The target was a peptidase inhibitor of family I36 from an unclassified Sphaerisporangium, possibly one domain of the full protein.

Target sequence: MHRLGSKLGTMAVAATLISGALLTGATASQADALGCNGNVCMYLSTPQNGTVYVQAYPQSGSFYGNFDLTGPNGLYRHGPTQWWYNGAFQPKQQWTAIPAVVGKYCVSGWDNGKRIGLPCESIK

Starting binder sequence: QQQQQELLTQEQFERLRQQLEELFEEAAEAPLEELMELIEQIAAKLRQIVQRAASEEMMMVGEQLAERYMETMNQYLDMEYERRQ

Predicted structure:
């Protein structure tokens, strides 16, 4: 696994723009996944060392709100309320060190209490 | 990424930095109708710094400018949201 700039953390910086690159080193049939539902896009990395990371961003335009992550074994992560937008230097929600457990991971996007999308991706 | 781009010289970097400062100053005073075009111009020049940084210092300045860009974008989005109310 290559983290570009080992000191670049979970900040939403332009240097972490995902250009569709696949993380290598996954075993068997588990590849990373990217999918969108409504105006929410979700990226689920390949498992490495028992963990994955998850990213979320709007498919287009902008909204003021947050993303929530759900997953197996009661996994839940709440993201910050802020402007999220698609663009040249867009912020992306990222959660790292997420346990890689067989099951379904979903991200919901929330705009003023209204759900604007709910993509899901699975680890088999 | 297979795209090779020449790294910035110090002179090119300082010129981009000065141009960005002028754009940020103009954006701070701009009416809503002009602000998005200024933001697009800021993004184009900032992309040059981020993609062509030749040193750790240039990368750090690029990150600082990216934070200013995001603040400016948030300001635009707040103003546009309030206009739609």
């Amino acid at each position: 696994m290559h983290r570009l700039g080992s000191k670049l953390g979970t900040m939403a910086v332009a240097a972490t723009l995902i250009s569709g690159a696949l993380l290598t080193g996954a075993t068997a049939s588990q590849a990373d996944a990217l999918g969108c539902n409504g105006n929410v896009c979700m990226y689920l990395s390949t498992p490495q060392n028992g963990t994955v990371y998850v990213q979320a961003y709007p498919q287009s335009g902008s909204f003021y709100g947050n993303f929530d992550l759900t997953g197996p074994n009661g996994l839940y992560r709440h993201g910050p309320t802020q402007w999220w937008y698609n663009g040249a230097f867009q912020p992306k929600q990222q959660w790292t060190a997420i346990p890689a457990v067989v099951g379904k991971y979903c991200v919901s996007g929330w705009d003023n209490g209204k759900r604007i999308g709910l993509p899901c991706e699975s680890i088999k | 990424q297979q795209q090779q781009q020449e790294l910035l010289t110090q002179e090119q970097f300082e010129r981009l930095r000065q141009q960005l400062e002028e754009l940020f100053e103009e954006a701070a005073e701009a009416p809503l109708e002009e602000l998005m075009e200024l933001i697009e111009q800021i993004a184009a020049k900032l992309r040059q710094i981020v993609q062509r940084a030749a040193s750790e210092e240039m990368m750090m300045v690029g990150e600082q400018l990216a934070e200013r860009y995001m603040e400016t974008m948030n300001q635009y989005l707040d103003m546009e949201y309030e206009r739609r109310q």

All structures and binding outcomes here were computed predictions, and none was tested by experiment.

## Design 1: Glu11Ala

After Glu11Ala, the binder was predicted to match the affinity of the template, meaning the best design so far, here the starting sequence. Neither side chain at this position in the binder's first helix kept a steady hold on the target. The pose shifted, but the template was retained.

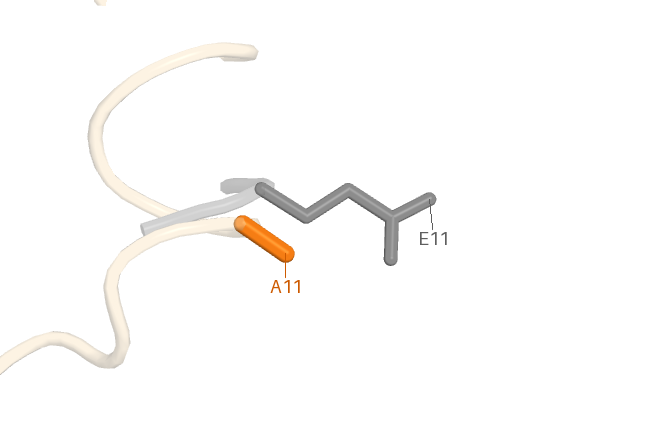
Glu11Ala, with the old side chain gray and the new one orange; target residues, blue in these close-ups, are too distant to appear. Here and below, any dashes link polar atoms that lie close in one sampled model; a bond that most other predictions lack is treated as absent in the text.

## Design 2: Leu77Ile/Asp78Asn

Leu77Ile/Asp78Asn appeared to impair predicted binding severely. In the binder's third helix, Leu77 had rested against the target's strand residues Ser62, Trp83 and Tyr85, while Asp78 hydrogen-bonded to Trp83. The variant could not be docked reliably. Either isoleucine's branching near the backbone or the lost charge might have been responsible.

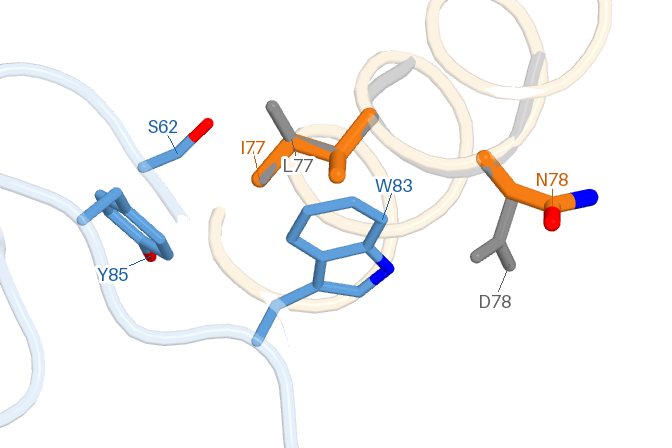
Leu77Ile/Asp78Asn, overlaid on the template's pose, beside target Ser62, Trp83 and Tyr85.

## Design 3: Arg47Leu/Tyr81Phe

The Arg47Leu/Tyr81Phe variant was a far weaker predicted binder than the template. Arg47, in the second helix, had only grazed the target's Ala88 and Phe89, and Tyr81, in the third, had leaned on its Trp83. With a charge and a hydroxyl removed together, no dependable pose emerged, and neither replacement could be singled out.

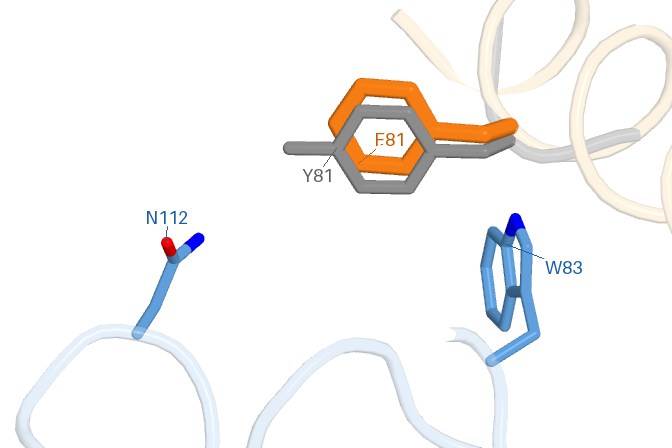
Tyr81Phe, overlaid on the template's pose, near target Trp83 and Asn112.

## Design 4: Glu67Gln/Tyr69Met

With Glu67Gln/Tyr69Met in place, the modelled binder engaged the target much worse than the template did, and its placement became uncertain. In the third helix, Glu67 had made no lasting contact, whereas Tyr69 had packed against the target's Phe89. Losing that aromatic pairing was a plausible cause, though it was not tested alone.

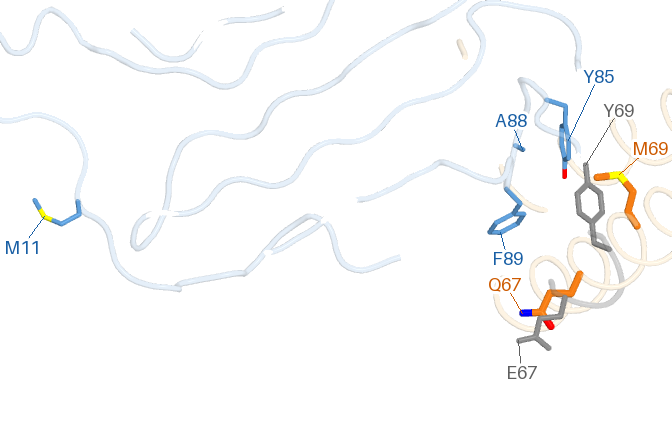
Glu67Gln/Tyr69Met with target Met11, Tyr85, Ala88 and Phe89.

## Design 5: Ala43Glu/Tyr69Phe

The Ala43Glu/Tyr69Phe variant was expected to bind far less tightly than the template. Ala43, in the second helix, and Tyr69 had both touched the target's Phe89, and the variant had no convincing pose. A larger, charged side chain may have suited that nonpolar ring poorly, or the tyrosine hydroxyl may have mattered.

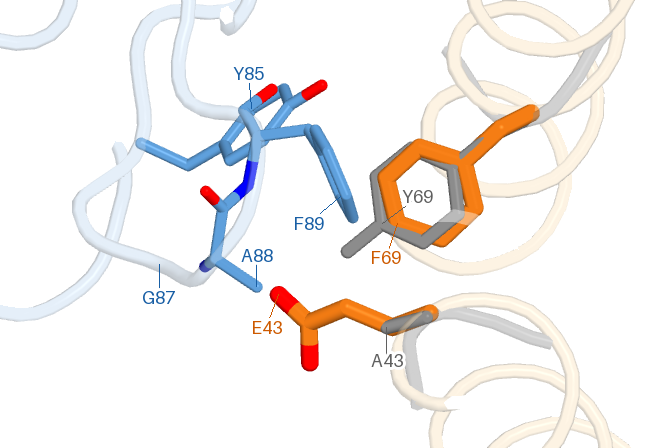
Ala43Glu/Tyr69Phe, overlaid on the template's pose, near target Tyr85, Ala88 and Phe89.

## Design 6: Ala28Pro

Ala28Pro left predicted affinity about level with the template's and was not kept. Proline can disturb a helix, and the pose did move, but this first-helix position had no steady target contact before or after.

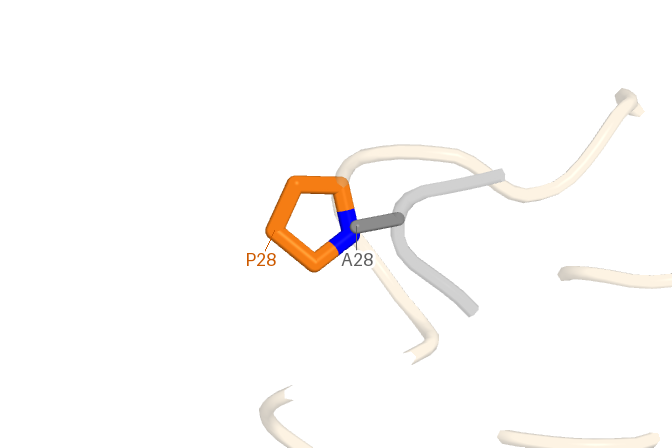
Ala28Pro, with no target residue near enough to draw.

## Design 7: Leu46Trp

Leu46Trp appeared to weaken binding in the model. Leu46, in the second helix, had packed against the target's Phe89, and tryptophan reached Ala88 as well. As the pose shifted, the binder's Ala66 met Phe89 while its Ala43 lost touch. The bulky indole seemingly rearranged the fit around this loop without improving it.

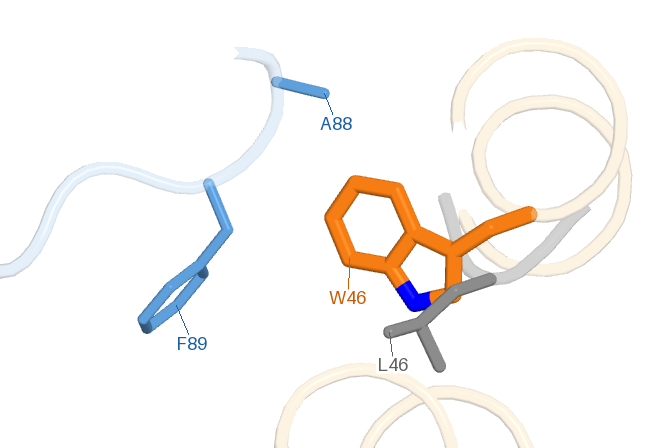
Leu46Trp beside target Ala88 and Phe89.

## Design 8: Asn74Ser

Set against the template, the Asn74Ser variant was a stronger predicted binder. Asn74, in the third helix, had pressed against the target's Trp83, which serine only brushed in a shifted pose. The contacts did not explain the gain, although a smaller residue may have let the helix settle better. This design became the template.

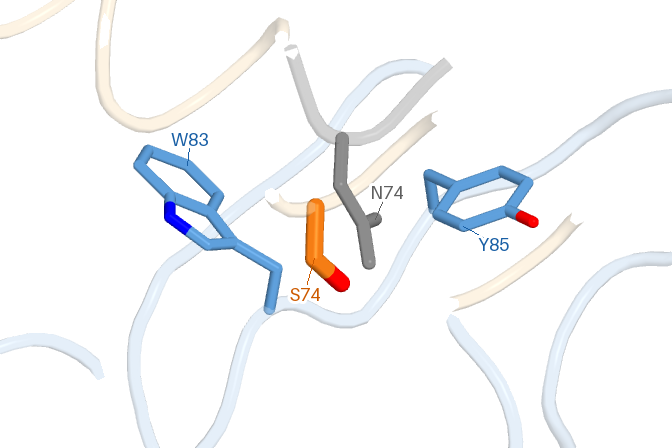
Asn74Ser near target Trp83 and Tyr85.

## Design 9: Ala43Gly/Leu77Tyr

With Ala43Gly/Leu77Tyr, predicted engagement fell far below the template's. Tyr77 kept leucine's target partners, Ser62, Trp83 and Tyr85, but Gly43 merely skimmed Ala88 and Phe89. The pose moved, and the binder's Tyr69 traded packing on Ala88 for a hydrogen bond to its backbone. Tyrosine's bulk, or glycine's missing methyl and tendency to loosen helices, could have caused the loss.

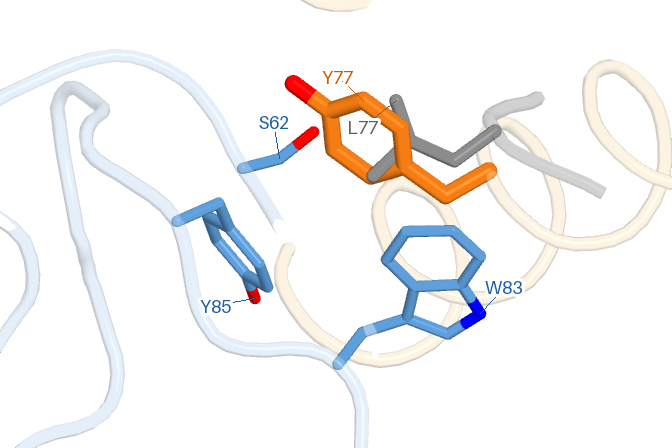
Leu77Tyr against target Ser62, Trp83 and Tyr85.

## Design 10: Asp78Glu

The Asp78Glu variant was expected to bind less tightly than the template. The longer acid still hydrogen-bonded to the target's Trp83, and in the altered pose the binder's Ser74 packed against that ring too. Nothing in these contacts accounted for the decline.

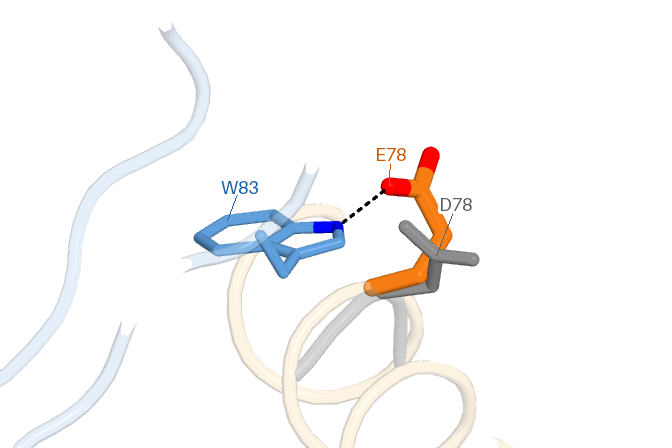
Asp78Glu beside target Trp83, with the template overlaid on the new pose.

## Design 11: Met70Gln

After Met70Gln, the binder showed a large gain in predicted affinity. Met70, in the third helix, had packed against the target's Pro91. Glutamine preserved that contact and added a hydrogen bond to the backbone of Phe89, while a shift in pose brought the binder's Ser74 against Trp83. An amide on a side chain of similar reach probably satisfied a loop backbone group that methionine could not. This became the template, carrying Gln70 and Ser74.

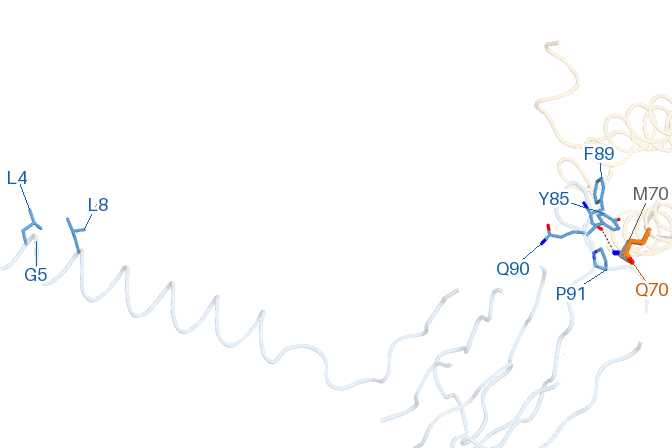
Met70Gln among target residues including Tyr85, Phe89, Gln90 and Pro91.

## Design 12: Met73Phe

Met73Phe appeared to damage predicted binding badly. Met73, in the third helix, had lain against the target's Tyr85, and with phenylalanine there was no trustworthy pose. A flexible chain could presumably adapt to the tyrosine where a rigid ring could not.

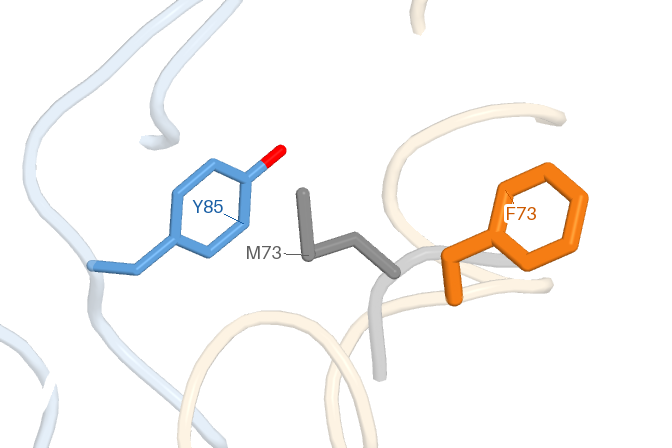
Met73Phe, overlaid on the template's pose, beside target Tyr85.

## Design 13: Gln70Tyr

The Gln70Tyr variant was a weaker computed binder than the template. Tyrosine hydrogen-bonded to the target's Gln82 and the Trp83 backbone, and packed on Tyr85 and Pro91, but gave up the bond to the Phe89 backbone. The pose shifted, separating binder Val50 from Phe89 and binder Ser74 from Trp83. The new contacts apparently did not make up for glutamine's fit to the loop.

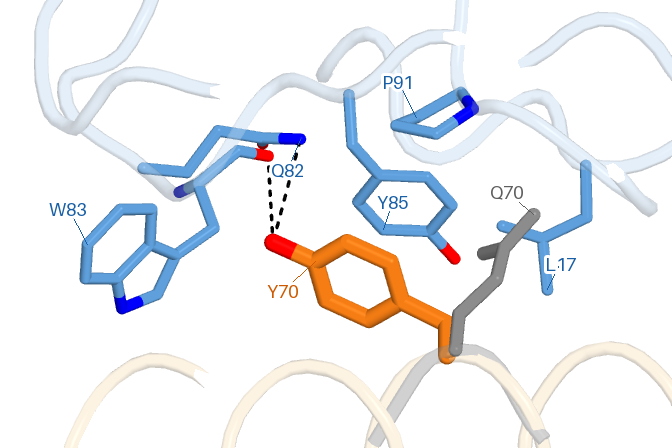
Gln70Tyr near target Gln82, Trp83, Tyr85 and Pro91, with the template overlaid on the new pose.

## Design 14: Leu46Trp/Met73Phe

With Leu46Trp/Met73Phe in place, the target was predicted to be engaged much worse than by the template. Larger rings replaced the side chains touching the target's Phe89 and Tyr85, and no reliable complex resulted. Met73Phe alone had done the same, so tryptophan offered no rescue.

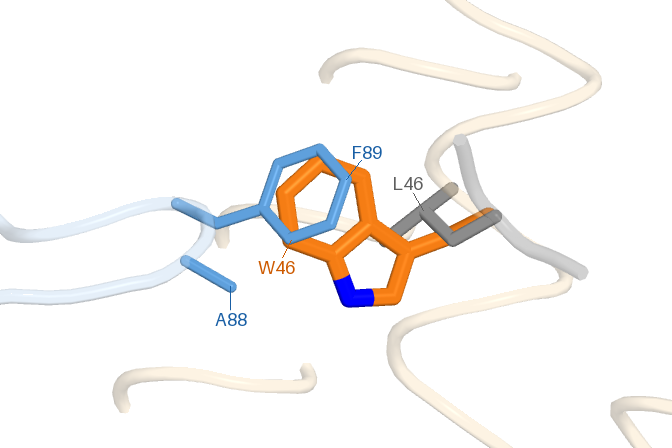
Leu46Trp, overlaid on the template's pose, beside target Ala88 and Phe89.

## Design 15: Leu77Gln

The Leu77Gln variant was expected to bind far less tightly than the template, and it could not be placed with confidence. This replacement isolated position 77, where a polar amide was probably a poor partner for the target's Trp83 and Tyr85 rings. Isoleucine and tyrosine had also fared badly there, though only in paired replacements.

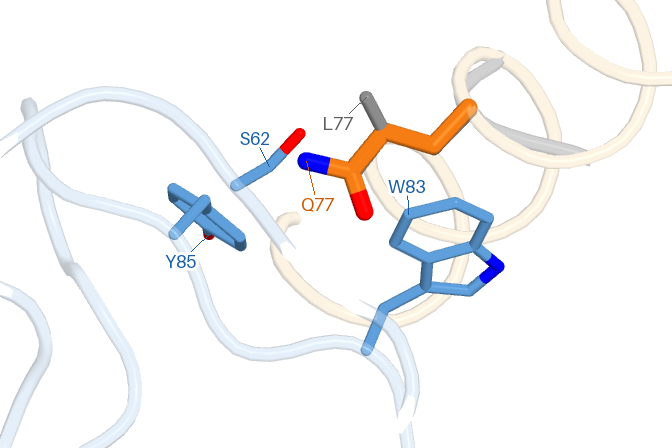
Leu77Gln, overlaid on the template's pose, against target Ser62, Trp83 and Tyr85.

## Design 16: Leu46Gln

After Leu46Gln, predicted affinity dropped below the template's. Glutamine still lay against the target's Phe89, but the binder's Ser74 lost its packing on Trp83. Taken with the tryptophan result, this suggested that position 46 suited a nonpolar side chain of moderate size.

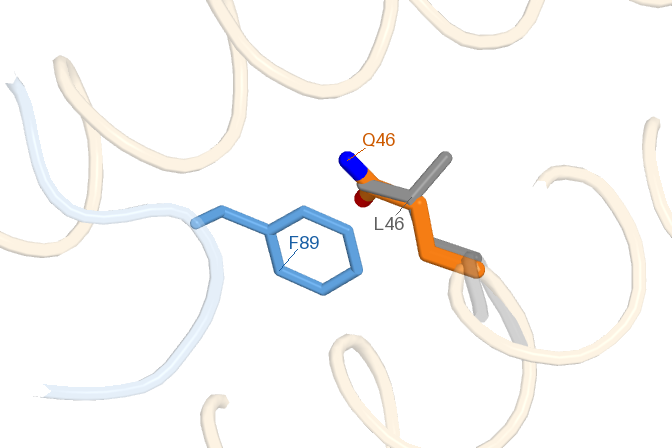
Leu46Gln beside target Phe89.

## Design 17: Ala66Ile/Asp78Glu

Ala66Ile/Asp78Glu appeared to improve predicted binding. In the third helix, Ala66 had scarcely reached the target's Phe89, whereas isoleucine packed against it; Glu78 maintained the hydrogen bond to Trp83. Since Asp78Glu alone had hurt an earlier template, added nonpolar packing was the likelier explanation, though Ala66Ile was not isolated. Both replacements entered the template.

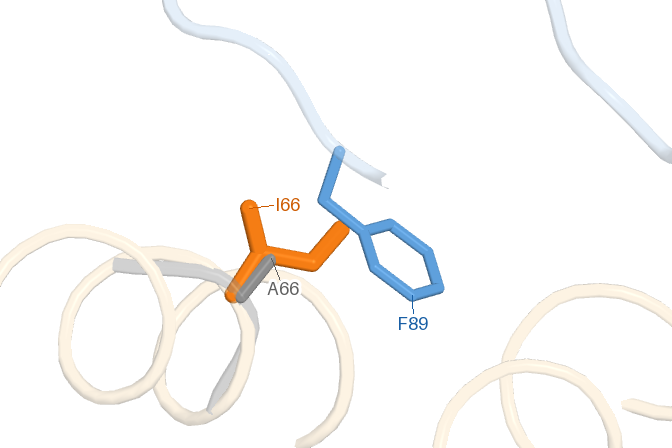
Ala66Ile beside target Phe89, with the preceding template overlaid on the new pose.

## Design 18: Leu7Gln/Glu78Asp

The Leu7Gln/Glu78Asp variant was an equivalent predicted binder to the template, which stayed unchanged. Position 7, in a binder loop, had no steady target contact with either residue, and aspartate bonded to the target's Trp83 as glutamate had. Either acid seemed adequate here, further pointing to Ile66 as the source of the preceding gain.

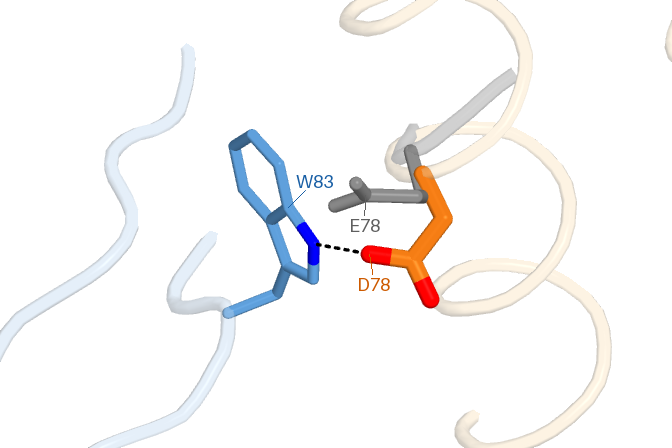
Glu78Asp beside target Trp83.

## Design 19: Met58Gln

With Met58Gln in place, the modelled binder engaged the target about as well as the template did. Neither residue at this third-helix position held a contact with the target, and the replacement was not adopted.

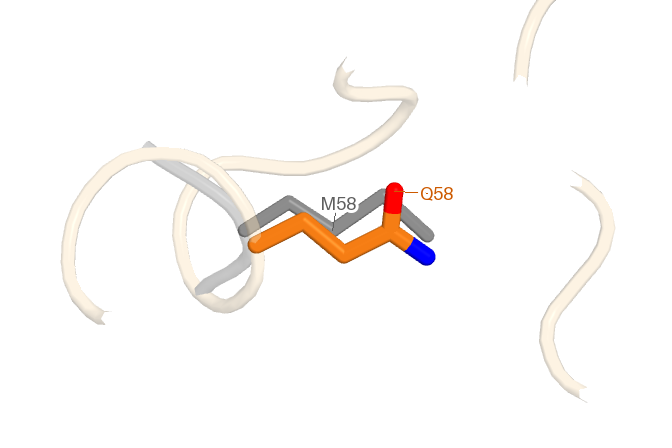
Met58Gln, with no target residue close enough to show.

## What the predictions favored

Design 17 was the best overall, carrying Ala66Ile/Met70Gln/Asn74Ser/Asp78Glu. Its interface was modelled with confidence, and its predicted binding was far better than the starting design's.

Final binder sequence: QQQQQELLTQEQFERLRQQLEELFEEAAEAPLEELMELIEQIAAKLRQIVQRAASEEMMMVGEQLIERYQETMSQYLEMEYERRQ

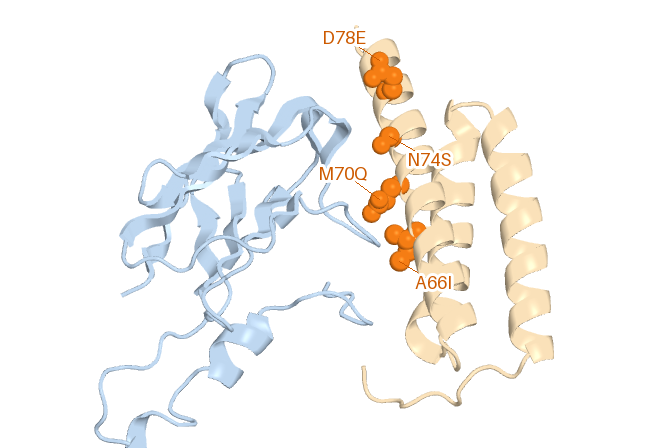
The final complex, with the target pale blue, the binder pale orange and side chains that differ from the start as orange spheres.

The binder's third helix carried most of the interface. At the target's loop, the predictions favored surrounding Phe89 with the medium-sized nonpolar Leu46 and Ile66 and the aromatic Tyr69, which also touched Ala88. Glutamine was preferred at binder position 70, where it bonded to the Phe89 backbone while resting on Pro91.

On the target's strands, they favored flexible Met73 against Tyr85 and nonpolar Leu77 across Ser62, Trp83 and Tyr85. Around Trp83 sat the binder's small Ser74, a hydrogen-bonding acid of either length at 78, and Tyr81. Both binder tyrosines were replaced only in pairs with other changes, so their individual importance remained uncertain.

Replacements away from the interface made little difference. Within it, the predictions argued against bulky rings at binder positions 46, 70 and 73, and against glutamine in place of the leucine at 46 or 77.